# A minibinder against proline iminopeptidase

## The starting design and how it sits

The starting design is a 79-residue minibinder that meets proline iminopeptidase with two helices and a C-terminal tail. Every structure and outcome here is computed, not measured.

Target sequence: MKQKNELLPQGKMVQVRGKKLYVEMYGSLKNHPVLFLHGGPGEMCFDFSYHQAHKLQDFFRLIAIDQRGVGRSEEIRQEEQFGLRDIIEDCEELRKMLQIEKWSVIGHSFGGFLALLYSIMYPQSIQKIIFEGPTFDFALTSRALLKKTGALLKEYGKKQQGNECIAIAESDANSAELLEAYLKLRDGLEEKRMEIYNYVEDETDYSLYSDEEWEEFYDRSDTHFTRLKEEGAVHQSLLSKLKDVKNSMLLIIGKHDVVTCETQIQTFNRDAQNGKLIVFEESGHTPHYEAADRFAEVVIDFLK

Starting binder: MRRKPLTPESEREAREVAERLLRLIEEGGGSEAYRISSLIHDFRLEFGGYPDYVRELRRKLRRKFRDVLSPSDFFFFSR

Predicted structure:
């Protein structure tokens, strides 16, 4: 049996626009290049690579990154300028450094927001786009998350807390207020909080890194998310931009996911000129680990 | 909720509240972990202009309640 540290992802630190980014690369350089953009904000590409890299590497040149300031990438310093578009500029610079004329992009959750933004800013750099449980609108997603949280709280006997979630979800609160209310109120679910997202348990082996390493990763990722919230660009909806994308797009939705709420799905169906929708009946928010084999098959079929 | 402006007064307030939250973490049992987490969210909304206090509070909470809280409890929107 291999030693535990030999099973760690073998990424490299790459200097991109003045920062070291953690970059994992799999598969032959001759294969079609695919970039994976993680969500969170700040989650890292760890779970995606763990479940998908070995399934996709024979078909693609897979590039997965921890975004600027996330996890294994170099931290964002307090005095440093950082915002939403810096993530996109890093992707574009990395594409050039790797001598990739066009790549396809897979974006999970907030990574779907980034994938859409990237396709708008640099349509010539992108072949095809896969959105996995995306958010395109933080306010709509926050309302949906609050409603789900409220329903779960009531199910578990916390009726007053559940009613508070619903009241806020139905209020005239702005996107930032909705997000912060969600982040606070979901704590009421305690150890059951992940039921908001998972239909199938996450079986990623997080023990591959030590507790001390995870603490460092979380500190960096927390700064990344905090800085994006302070900038506020994440609160500007991208839903109206779906009609402007010419690239071939696949929307992957877990049946039990609420992040890509009905309004966002309907907008995609109405406005995506070159869009396809696939629903995973036995998944929640993260088909790439909730239905890993089928997710890989769908990705291979769409991007081949 | 509105963030406090960066002034000597608001820094003193942030320090005082952070010290109280640290005592709650130090004295609390595992059944209080998620409640204290919620109080730290309130602190960040009001005093997020002082990120070192927020970072230290979150770090202390995670380390003390590692057996109660999971790593995913601190990730946000996607989980």
């Amino acid at each position: 049996m291999k030693q535990k540290n030999e099973l760690l992802p073998q990424g490299k630190m790459v200097q991109v626009r003045g920062k070291k980014l953690y970059v994992e690369m799999y598969g032959s350089l001759k294969n079609h290049p695919v970039l994976f953009l993680h969500g969170g904000p700040g989650e890292m590409c760890f779970d995606f690579s763990y479940h998908q890299a070995h399934k996709l590497q024979d078909f693609f040149r897979l590039i997965a990154i921890d975004q600027r300031g996330v996890g294994r990438s170099e931290e964002i310093r307090q005095e440093e300028q950082f915002g939403l578009r810096d993530i996109i500029e890093d992707c574009e610079e990395l594409r050039k450094m790797l001598q990739i004329e066009k790549w396809s992009v897979i974006g999970h959750s907030f990574g779907g927001f980034l994938a859409l933004l990237y396709s708008i800013m640099y349509p010539q750099s992108i072949q095809k786009i896969i959105f996995e449980g995306p958010t395109f609108d933080f306010a709509l997603t926050s309302r949906a998350l609050l409603k789900k949280t409220g329903a779960l709280l009531k199910e578990y006997g916390k009726k007053q807390q559940g009613n508070e979630c619903i009241a806020i979800a139905e209020s005239d609160a702005n996107s930032a207020e909705l997000l912060e209310a969600y982040l606070k109120l979901r704590d009421g679910l305690e150890e059951k909080r992940m039921e908001i997202y998972n239909y199938v348990e996450d079986e990623t082996d997080y023990s591959l890194y030590s507790d001390e390493e995870w603490e460092e990763f979380y500190d960096r990722s927390d700064t990344h998310f905090t800085r994006l919230k302070e900038e506020g660009a994440v609160h500007q909806s991208l839903l109206s931009k779906l009609k402007d994308v010419k690239n071939s797009m696949l929307l992957i939705i877990g049946k039990h996911d609420v992040v890509t709420c009905e309004t966002q799905i309907q907008t995609f169906n109405r406005d995506a000129q070159n869009g396809k929708l696939i629903v995973f009946e036995e998944s929640g928010h993260t088909p790439h680990y909730e239905a890993a084999d089928r997710f890989a098959e769908v990705v291979i079929d769409f991007l081949k | 909720m509105r963030r406090k402006p960066l002034t000597p007064e608001s820094e003193r307030e942030a320090r005082e509240v952070a010290e109280r939250l640290l005592r709650l973490i130090e004295e609390g049992g595992g059944s209080e972990a998620y409640r204290i987490s919620s109080l730290i969210h309130d602190f960040r909304l009001e005093f997020g202009g002082y990120p070192d206090y927020v970072r230290e509070l979150r770090r202390k909470l995670r380390r003390k309640f590692r057996d109660v809280l999971s790593p995913s409890d601190f990730f946000f929107f996607s989980r």

The binder's helix 2 lies along the target's E180 to E190 stretch, while helix 3 presents arginines to an acidic target helix running through D211, E215, D219 and D222. The tail reaches toward the target's G40, with binder F77 packed among target P41, F138, L145 and L179. Each round alters the binder and compares it with the running best, initially this design.

## Helix 2, helix 3 and the tail

Round 1 changes H to I at position 41 and R to Y at position 59. H41 packs on the target's L183 and K184 and hydrogen-bonds to the L183 backbone, while R59 only grazes target D219. Grafting both onto the running best is predicted to loosen its grip, so they are dropped. The variant has no reliable pose. Isoleucine cannot make histidine's side-chain hydrogen bond, which may matter, but either change could be responsible.

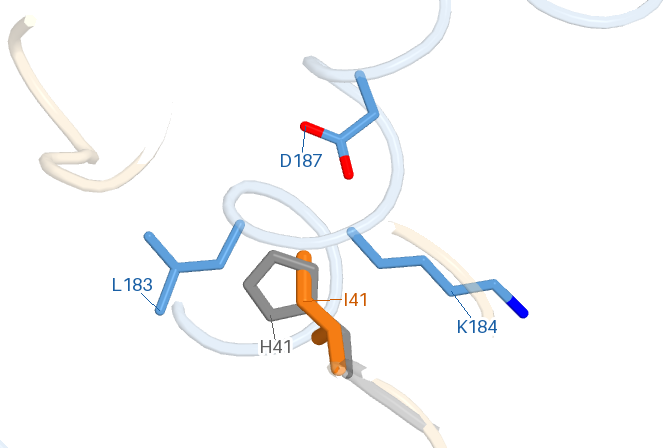
H to I at position 41, overlaid on the earlier pose near target L183, K184 and D187, with the old side chain gray, the new one orange and target residues blue. Dashes in these pictures mark polar contacts in a single prediction; the text counts only contacts that most of the models share.

Round 2 changes S to G at position 31, a helix 2 site with no lasting target contact. The computed association is on par with the running best, and serine stays. Glycine makes no contact either, and although binder Y34 gains a hydrogen bond to the backbone of target E190, no benefit shows.

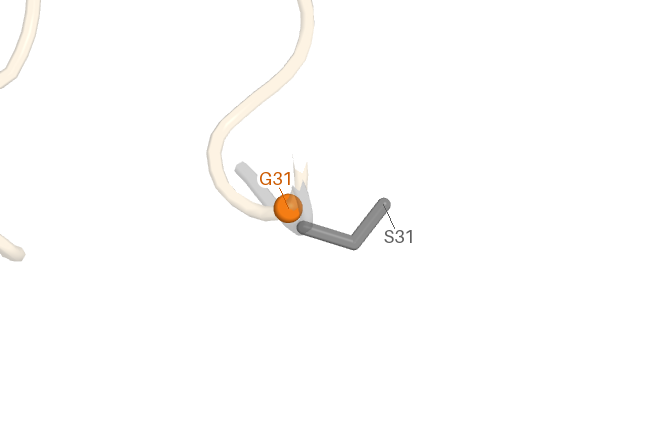
S to G at position 31, with no target residue close enough to draw.

Round 3 changes P to F at position 71 and F to Y at position 74. In the tail, P71 rests on target Y218 and F74 brushes target R193. Our model estimates that binding is essentially unchanged, so neither is kept. F71 packs on target W214 as well as Y218, and Y74 on R193. However, binder D73 loses its salt bridge to R193, and binder F76 its backbone hydrogen bond to target R186. The extra packing and the lost polar contacts may cancel.

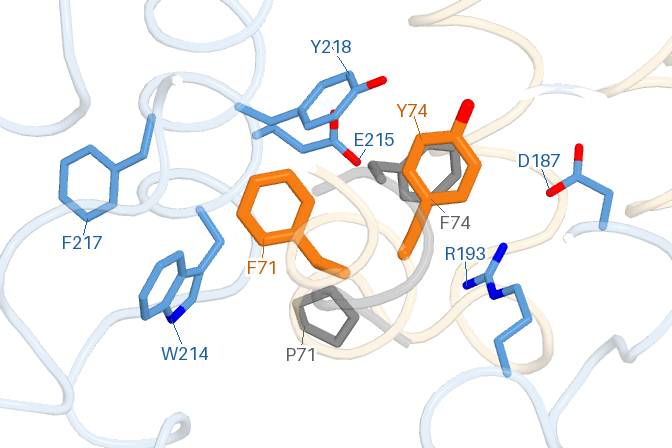
P to F at position 71 and F to Y at position 74, with target residues including R193, W214 and Y218.

Round 4 changes L to F at position 69, in the loop after helix 3, where leucine has no steady hold on the target. The change increases predicted affinity, and this variant becomes the running best. Phenylalanine has no steady hold either, so contacts do not explain the gain. The larger ring might help brace the base of the tail.

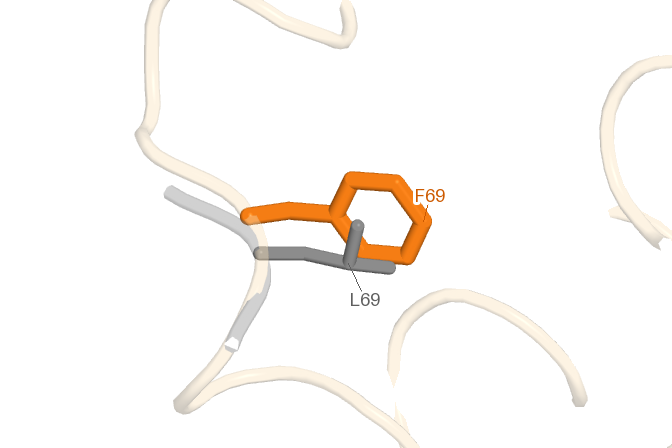
L to F at position 69, with no target residue within drawing range.

Round 5 changes D to Q at position 52, a helix 3 residue lacking any consistent target contact. Grafting it onto the running best leaves the modelled grip about the same, and aspartate remains. Glutamine finds no partner, which probably explains why removing this charge matters little.

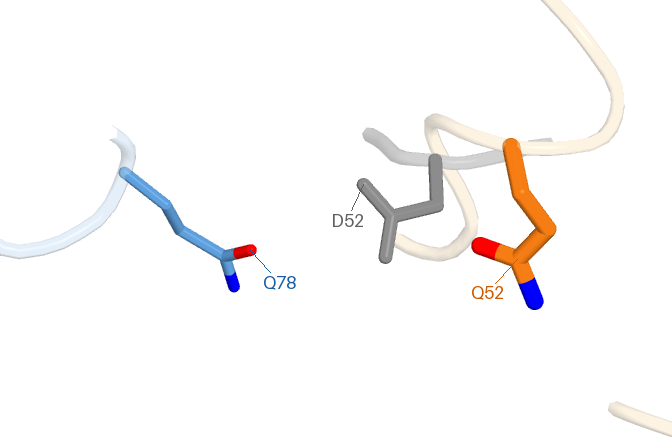
D to Q at position 52, near target Q78.

## Aromatic and charged side chains across the interface

Round 6 changes Y to R at position 34 and P to L at position 51. In the running best, Y34 of helix 2 packs on the target's D187, E190, E191 and R193, whereas P51 of helix 3 makes no stable contact. The predicted association is strongly disfavored, and the pair is discarded. No dependable pose emerges, and this round alone cannot apportion the damage.

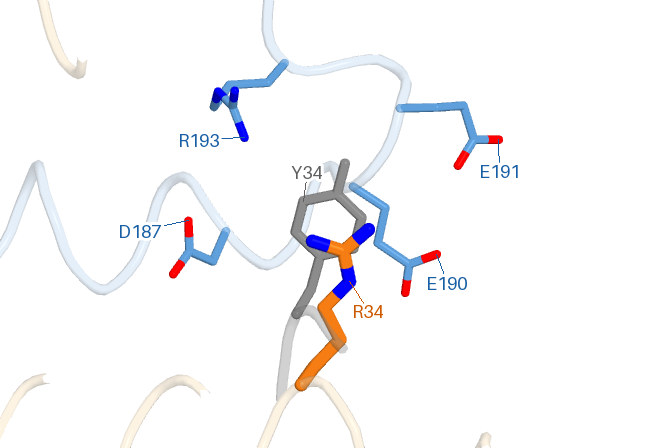
Y to R at position 34, with target D187, E190, E191 and R193.

Round 7 changes only Y to R at position 34, replacing the same ring against the same target patch. Our model estimates that binding is greatly diminished, so tyrosine stays. The pose is again uncertain, showing that this change suffices for a large loss without L51. Arginine might seem a natural partner for acidic residues, but the patch also holds the positive R193. A flat ring lying across these side chains probably suits it better than a flexible, charged chain.

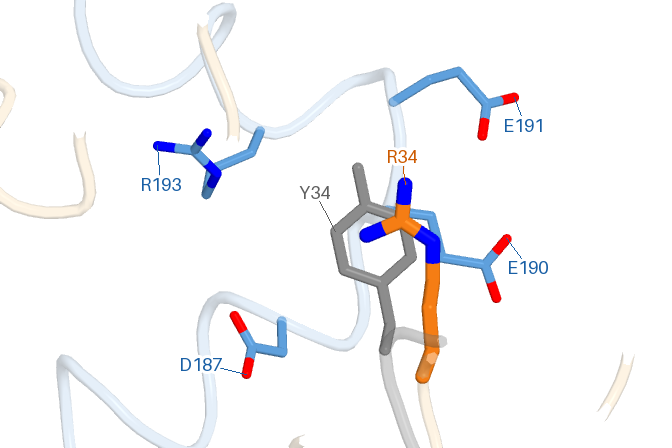
Y to R at position 34 as a single change, beside target D187, E190, E191 and R193.

Round 8 changes R to N at position 79, the binder's C terminus. In the current model, R79 packs on target H285 and forms a backbone-to-backbone hydrogen bond with target G40. The change does not appreciably alter predicted affinity and is not adopted. Asparagine keeps no steady contact, suggesting that the terminal residue contributes little in this design.

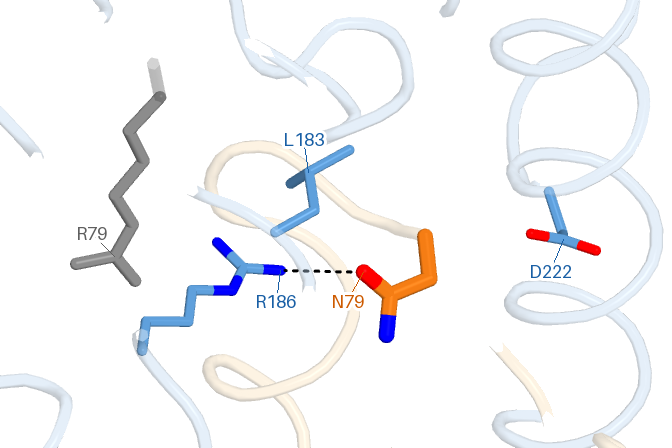
R to N at position 79, with the old binder overlaid on the new pose near target L183, R186 and D222.

Round 9 changes R to E at position 66, where the helix 3 arginine packs against target D211 and forms a salt bridge with it. Grafting this onto the running best loosens its computed grip, so arginine is retained. E66 puts a negative charge beside D211, and trading attraction for repulsion is the likely cost. Added packing of binder F77 on target P41 does not make up for it.

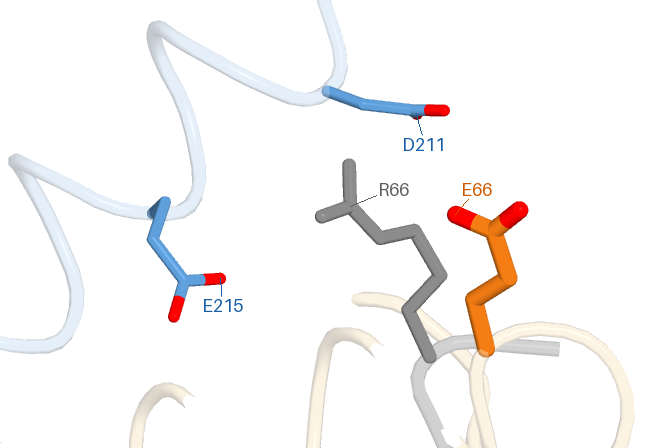
R to E at position 66, facing target D211 and E215.

Round 10 changes D to P at position 42, a helix 2 residue salt-bridged to target K184. The modelled association is disfavored relative to the running best, and the change is set aside. The variant cannot be placed with confidence. Proline removes the charge and lacks the backbone NH that a helix uses for hydrogen bonding, so a lost salt bridge, a distorted helix or both could be at work.

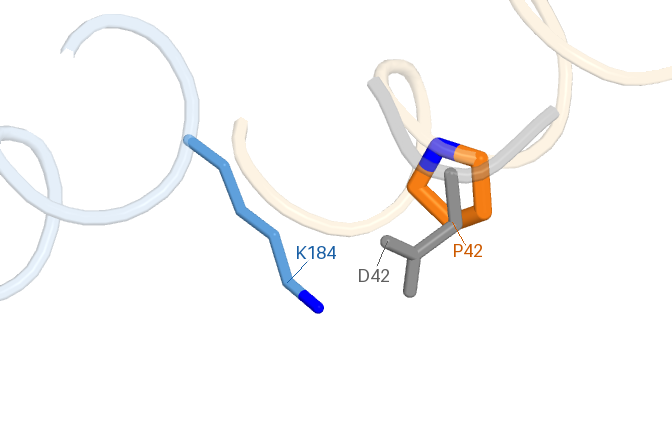
D to P at position 42, next to target K184.

Round 11 changes E to Q at position 56, a helix 3 site without a persistent target contact. Our model estimates that this boosts binding, and Q56 joins F69 in the running best. Glutamine has no persistent contact either, but binder R59 gains a salt bridge to target E216. The glutamate, roughly a helical turn from R59, may have been competing for that arginine.

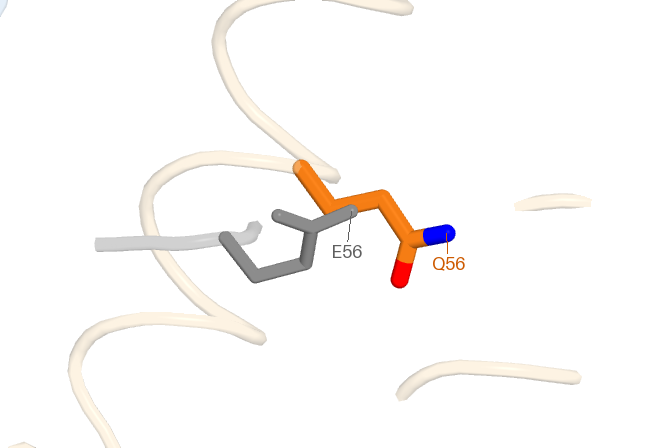
E to Q at position 56, with no target residue near enough to show.

## The loops at either end of the binder

Round 12 changes D to P at position 73, a tail residue that packs on target R193. The change decreases predicted affinity and is not kept. The pose shifts, and P73 packs on target Y206 instead. Binder Y34 gains packing on target D187, but binder S38 loses its backbone hydrogen bond to that residue, and binder F75 loses its packing on target W214. Proline's restricted backbone may redirect the tail, with effects reaching helix 2.

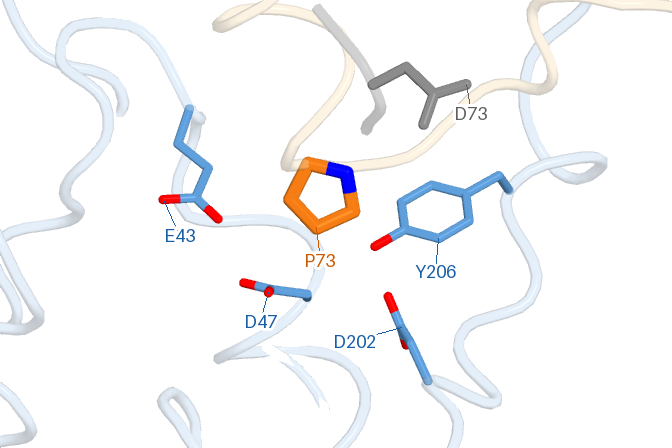
D to P at position 73, with the old binder overlaid on the new pose near target E43, D47, D202 and Y206.

Round 13 changes R to Y at position 3, in the N-terminal loop, where arginine forms a salt bridge with target E230. Grafting it onto the running best improves the predicted grip, and Y3 is carried forward. Tyrosine both hydrogen-bonds to E230 and packs on it, which may be worth more than a charge pair alone. Other gains could contribute: binder Y34 packs on target D187, binder R44 hydrogen-bonds to target T226, and binder R66 forms a salt bridge with target E215.

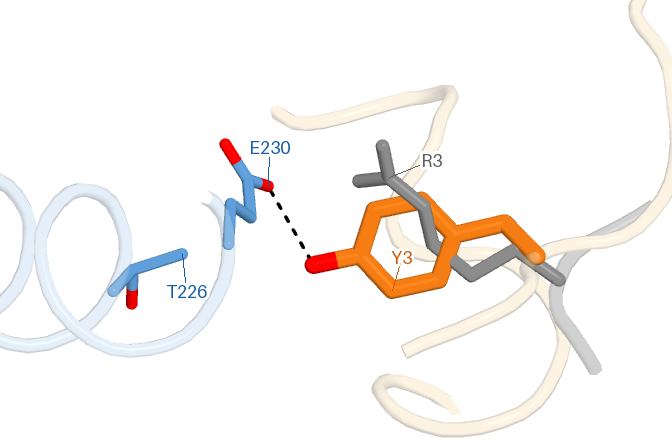
R to Y at position 3, with target T226 and E230.

Round 14 changes F to G at position 76 and S to L at position 78. The backbone of F76 hydrogen-bonds to target R186, and S78 bonds to the backbone of target G40 through both its own backbone and its hydroxyl. The computed association is favored over the running best, and both changes are kept.

G76 preserves the R186 bond, which needs no side chain. L78 keeps the backbone bond to G40 and trades the hydroxyl bond for packing on target S109, F110, T135 and V259. Binder S72 gains a backbone bond to target R193, while binder Y34 and D42 lose packing on target R193 and K184, respectively. Leucine plausibly fills a partly hydrophobic pocket, and glycine may help the tail fit, but their contributions are not separated.

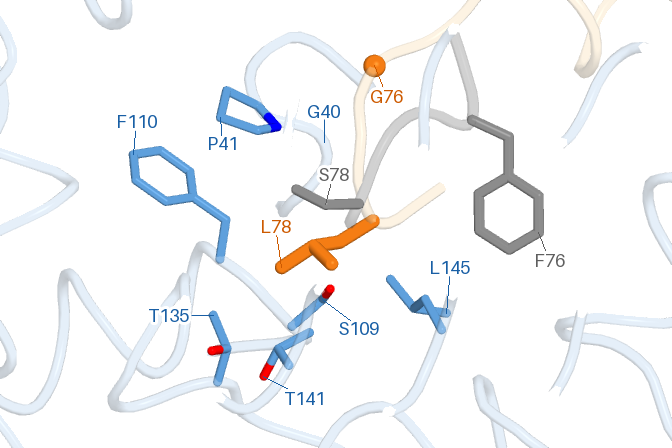
F to G at position 76 and S to L at position 78, with target residues including G40, S109, F110 and T135.

## Helix 3 and the base of the tail

Round 15 changes L to V at position 57, a helix 3 residue that does not steadily touch the target. Our model estimates no real change in binding, so leucine stays. Valine makes no steady contact either. Binder R62 takes over packing and a salt bridge with target E215 from binder R63, and binder R55 gains a hydrogen bond to target T223, apparently an even exchange overall.

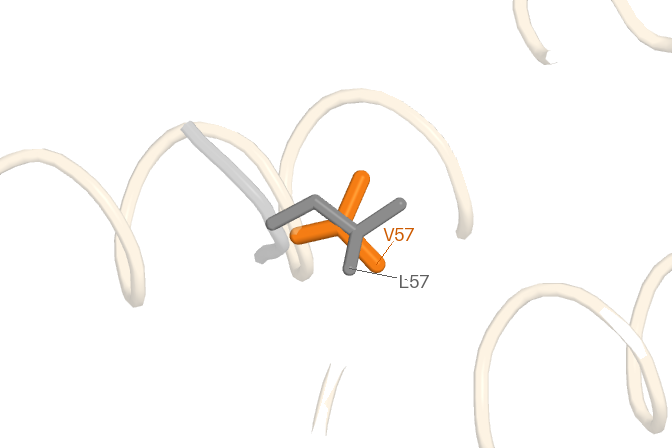
L to V at position 57, with no target residue close enough to appear.

Round 16 changes R to K at position 55, where arginine packs on target D219. Predicted affinity is about the same, and the running best stands. Lysine also packs on D219, and binder R62 again replaces R63 as the partner of target E215. Either long, positive side chain seems to suit this spot.

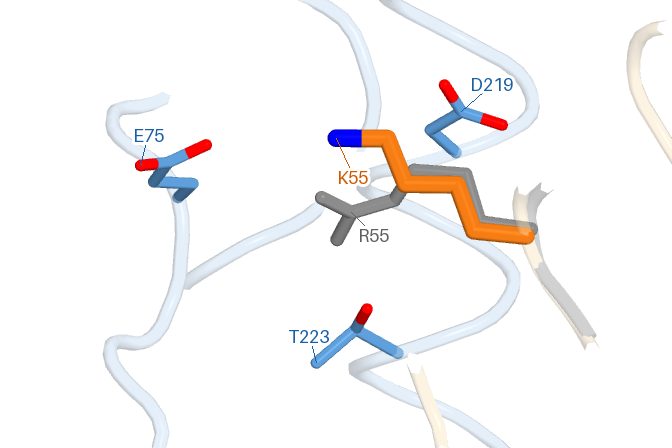
R to K at position 55, near target E75, D219 and T223.

Round 17 changes D to P at position 73, now in a design where D73 makes both a salt bridge and a backbone hydrogen bond to target R193. Grafting it onto the running best loosens the predicted grip, and aspartate is retained. P73 packs on target Y206 and W214 instead. Binder Y34 moves from target E190 and E191 to Q161 and G188, binder S38 loses its backbone bond to target D187, and binder R44 comes near the like charge of target K229. As in round 12, proline appears to give up R193 and unsettle helix 2.

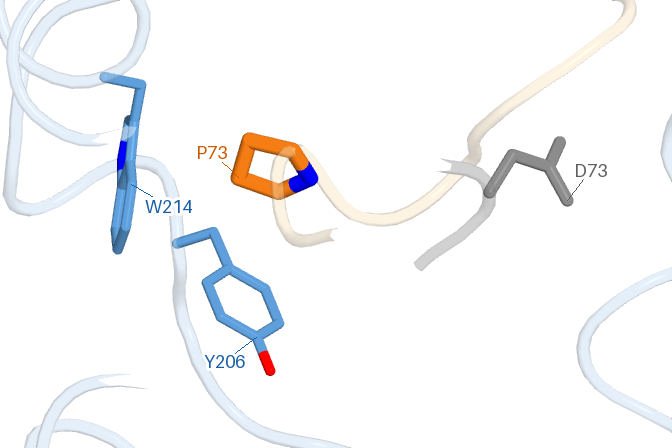
D to P at position 73, with the old binder overlaid on the new pose beside target Y206 and W214.

## The whole interface

The best design overall comes from round 14 and carries Y3, Q56, F69, G76 and L78. It is predicted to bind far better than the start, with a confidently modelled interface.

Final binder: MRYKPLTPESEREAREVAERLLRLIEEGGGSEAYRISSLIHDFRLEFGGYPDYVRQLRRKLRRKFRDVFSPSDFFGFLR

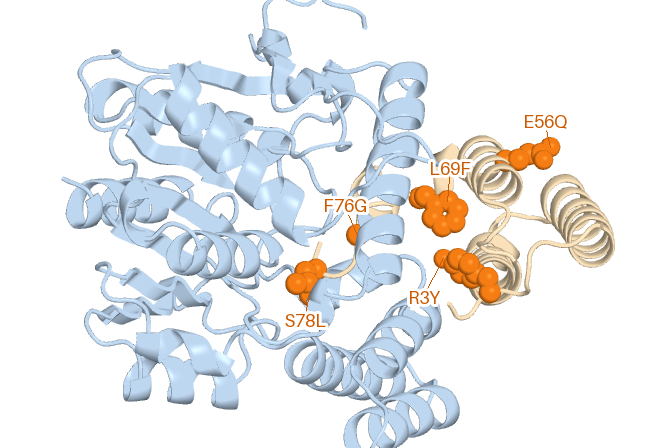
The final complex, with the target pale blue, the binder pale orange and side chains that differ from the start as orange spheres.

The predictions favor a tail that combines hydrophobic packing with backbone hydrogen bonds to the target's G40 and R186. Binder F77, never varied, sits among target F138, L145, L179 and Y182, and L78, favored together with G76, packs against target F110 and V259. Aspartate is preferred to proline at binder position 73, facing target R193, while position 79 tolerates asparagine.

On helix 2, they favor tyrosine at position 34 and an aspartate at 42 to meet target K184. H41 is worth keeping, though it was only replaced as part of a pair. On helix 3, they favor positive side chains facing the target's acidic helix, notably R66, with arginine or lysine at 55 and neutral glutamine at 56. Tyrosine at binder position 3 suits target E230, and phenylalanine at 69 helps for reasons the contacts leave open. The changes to avoid are arginine at 34, glutamate at 66 and proline at 42 or 73.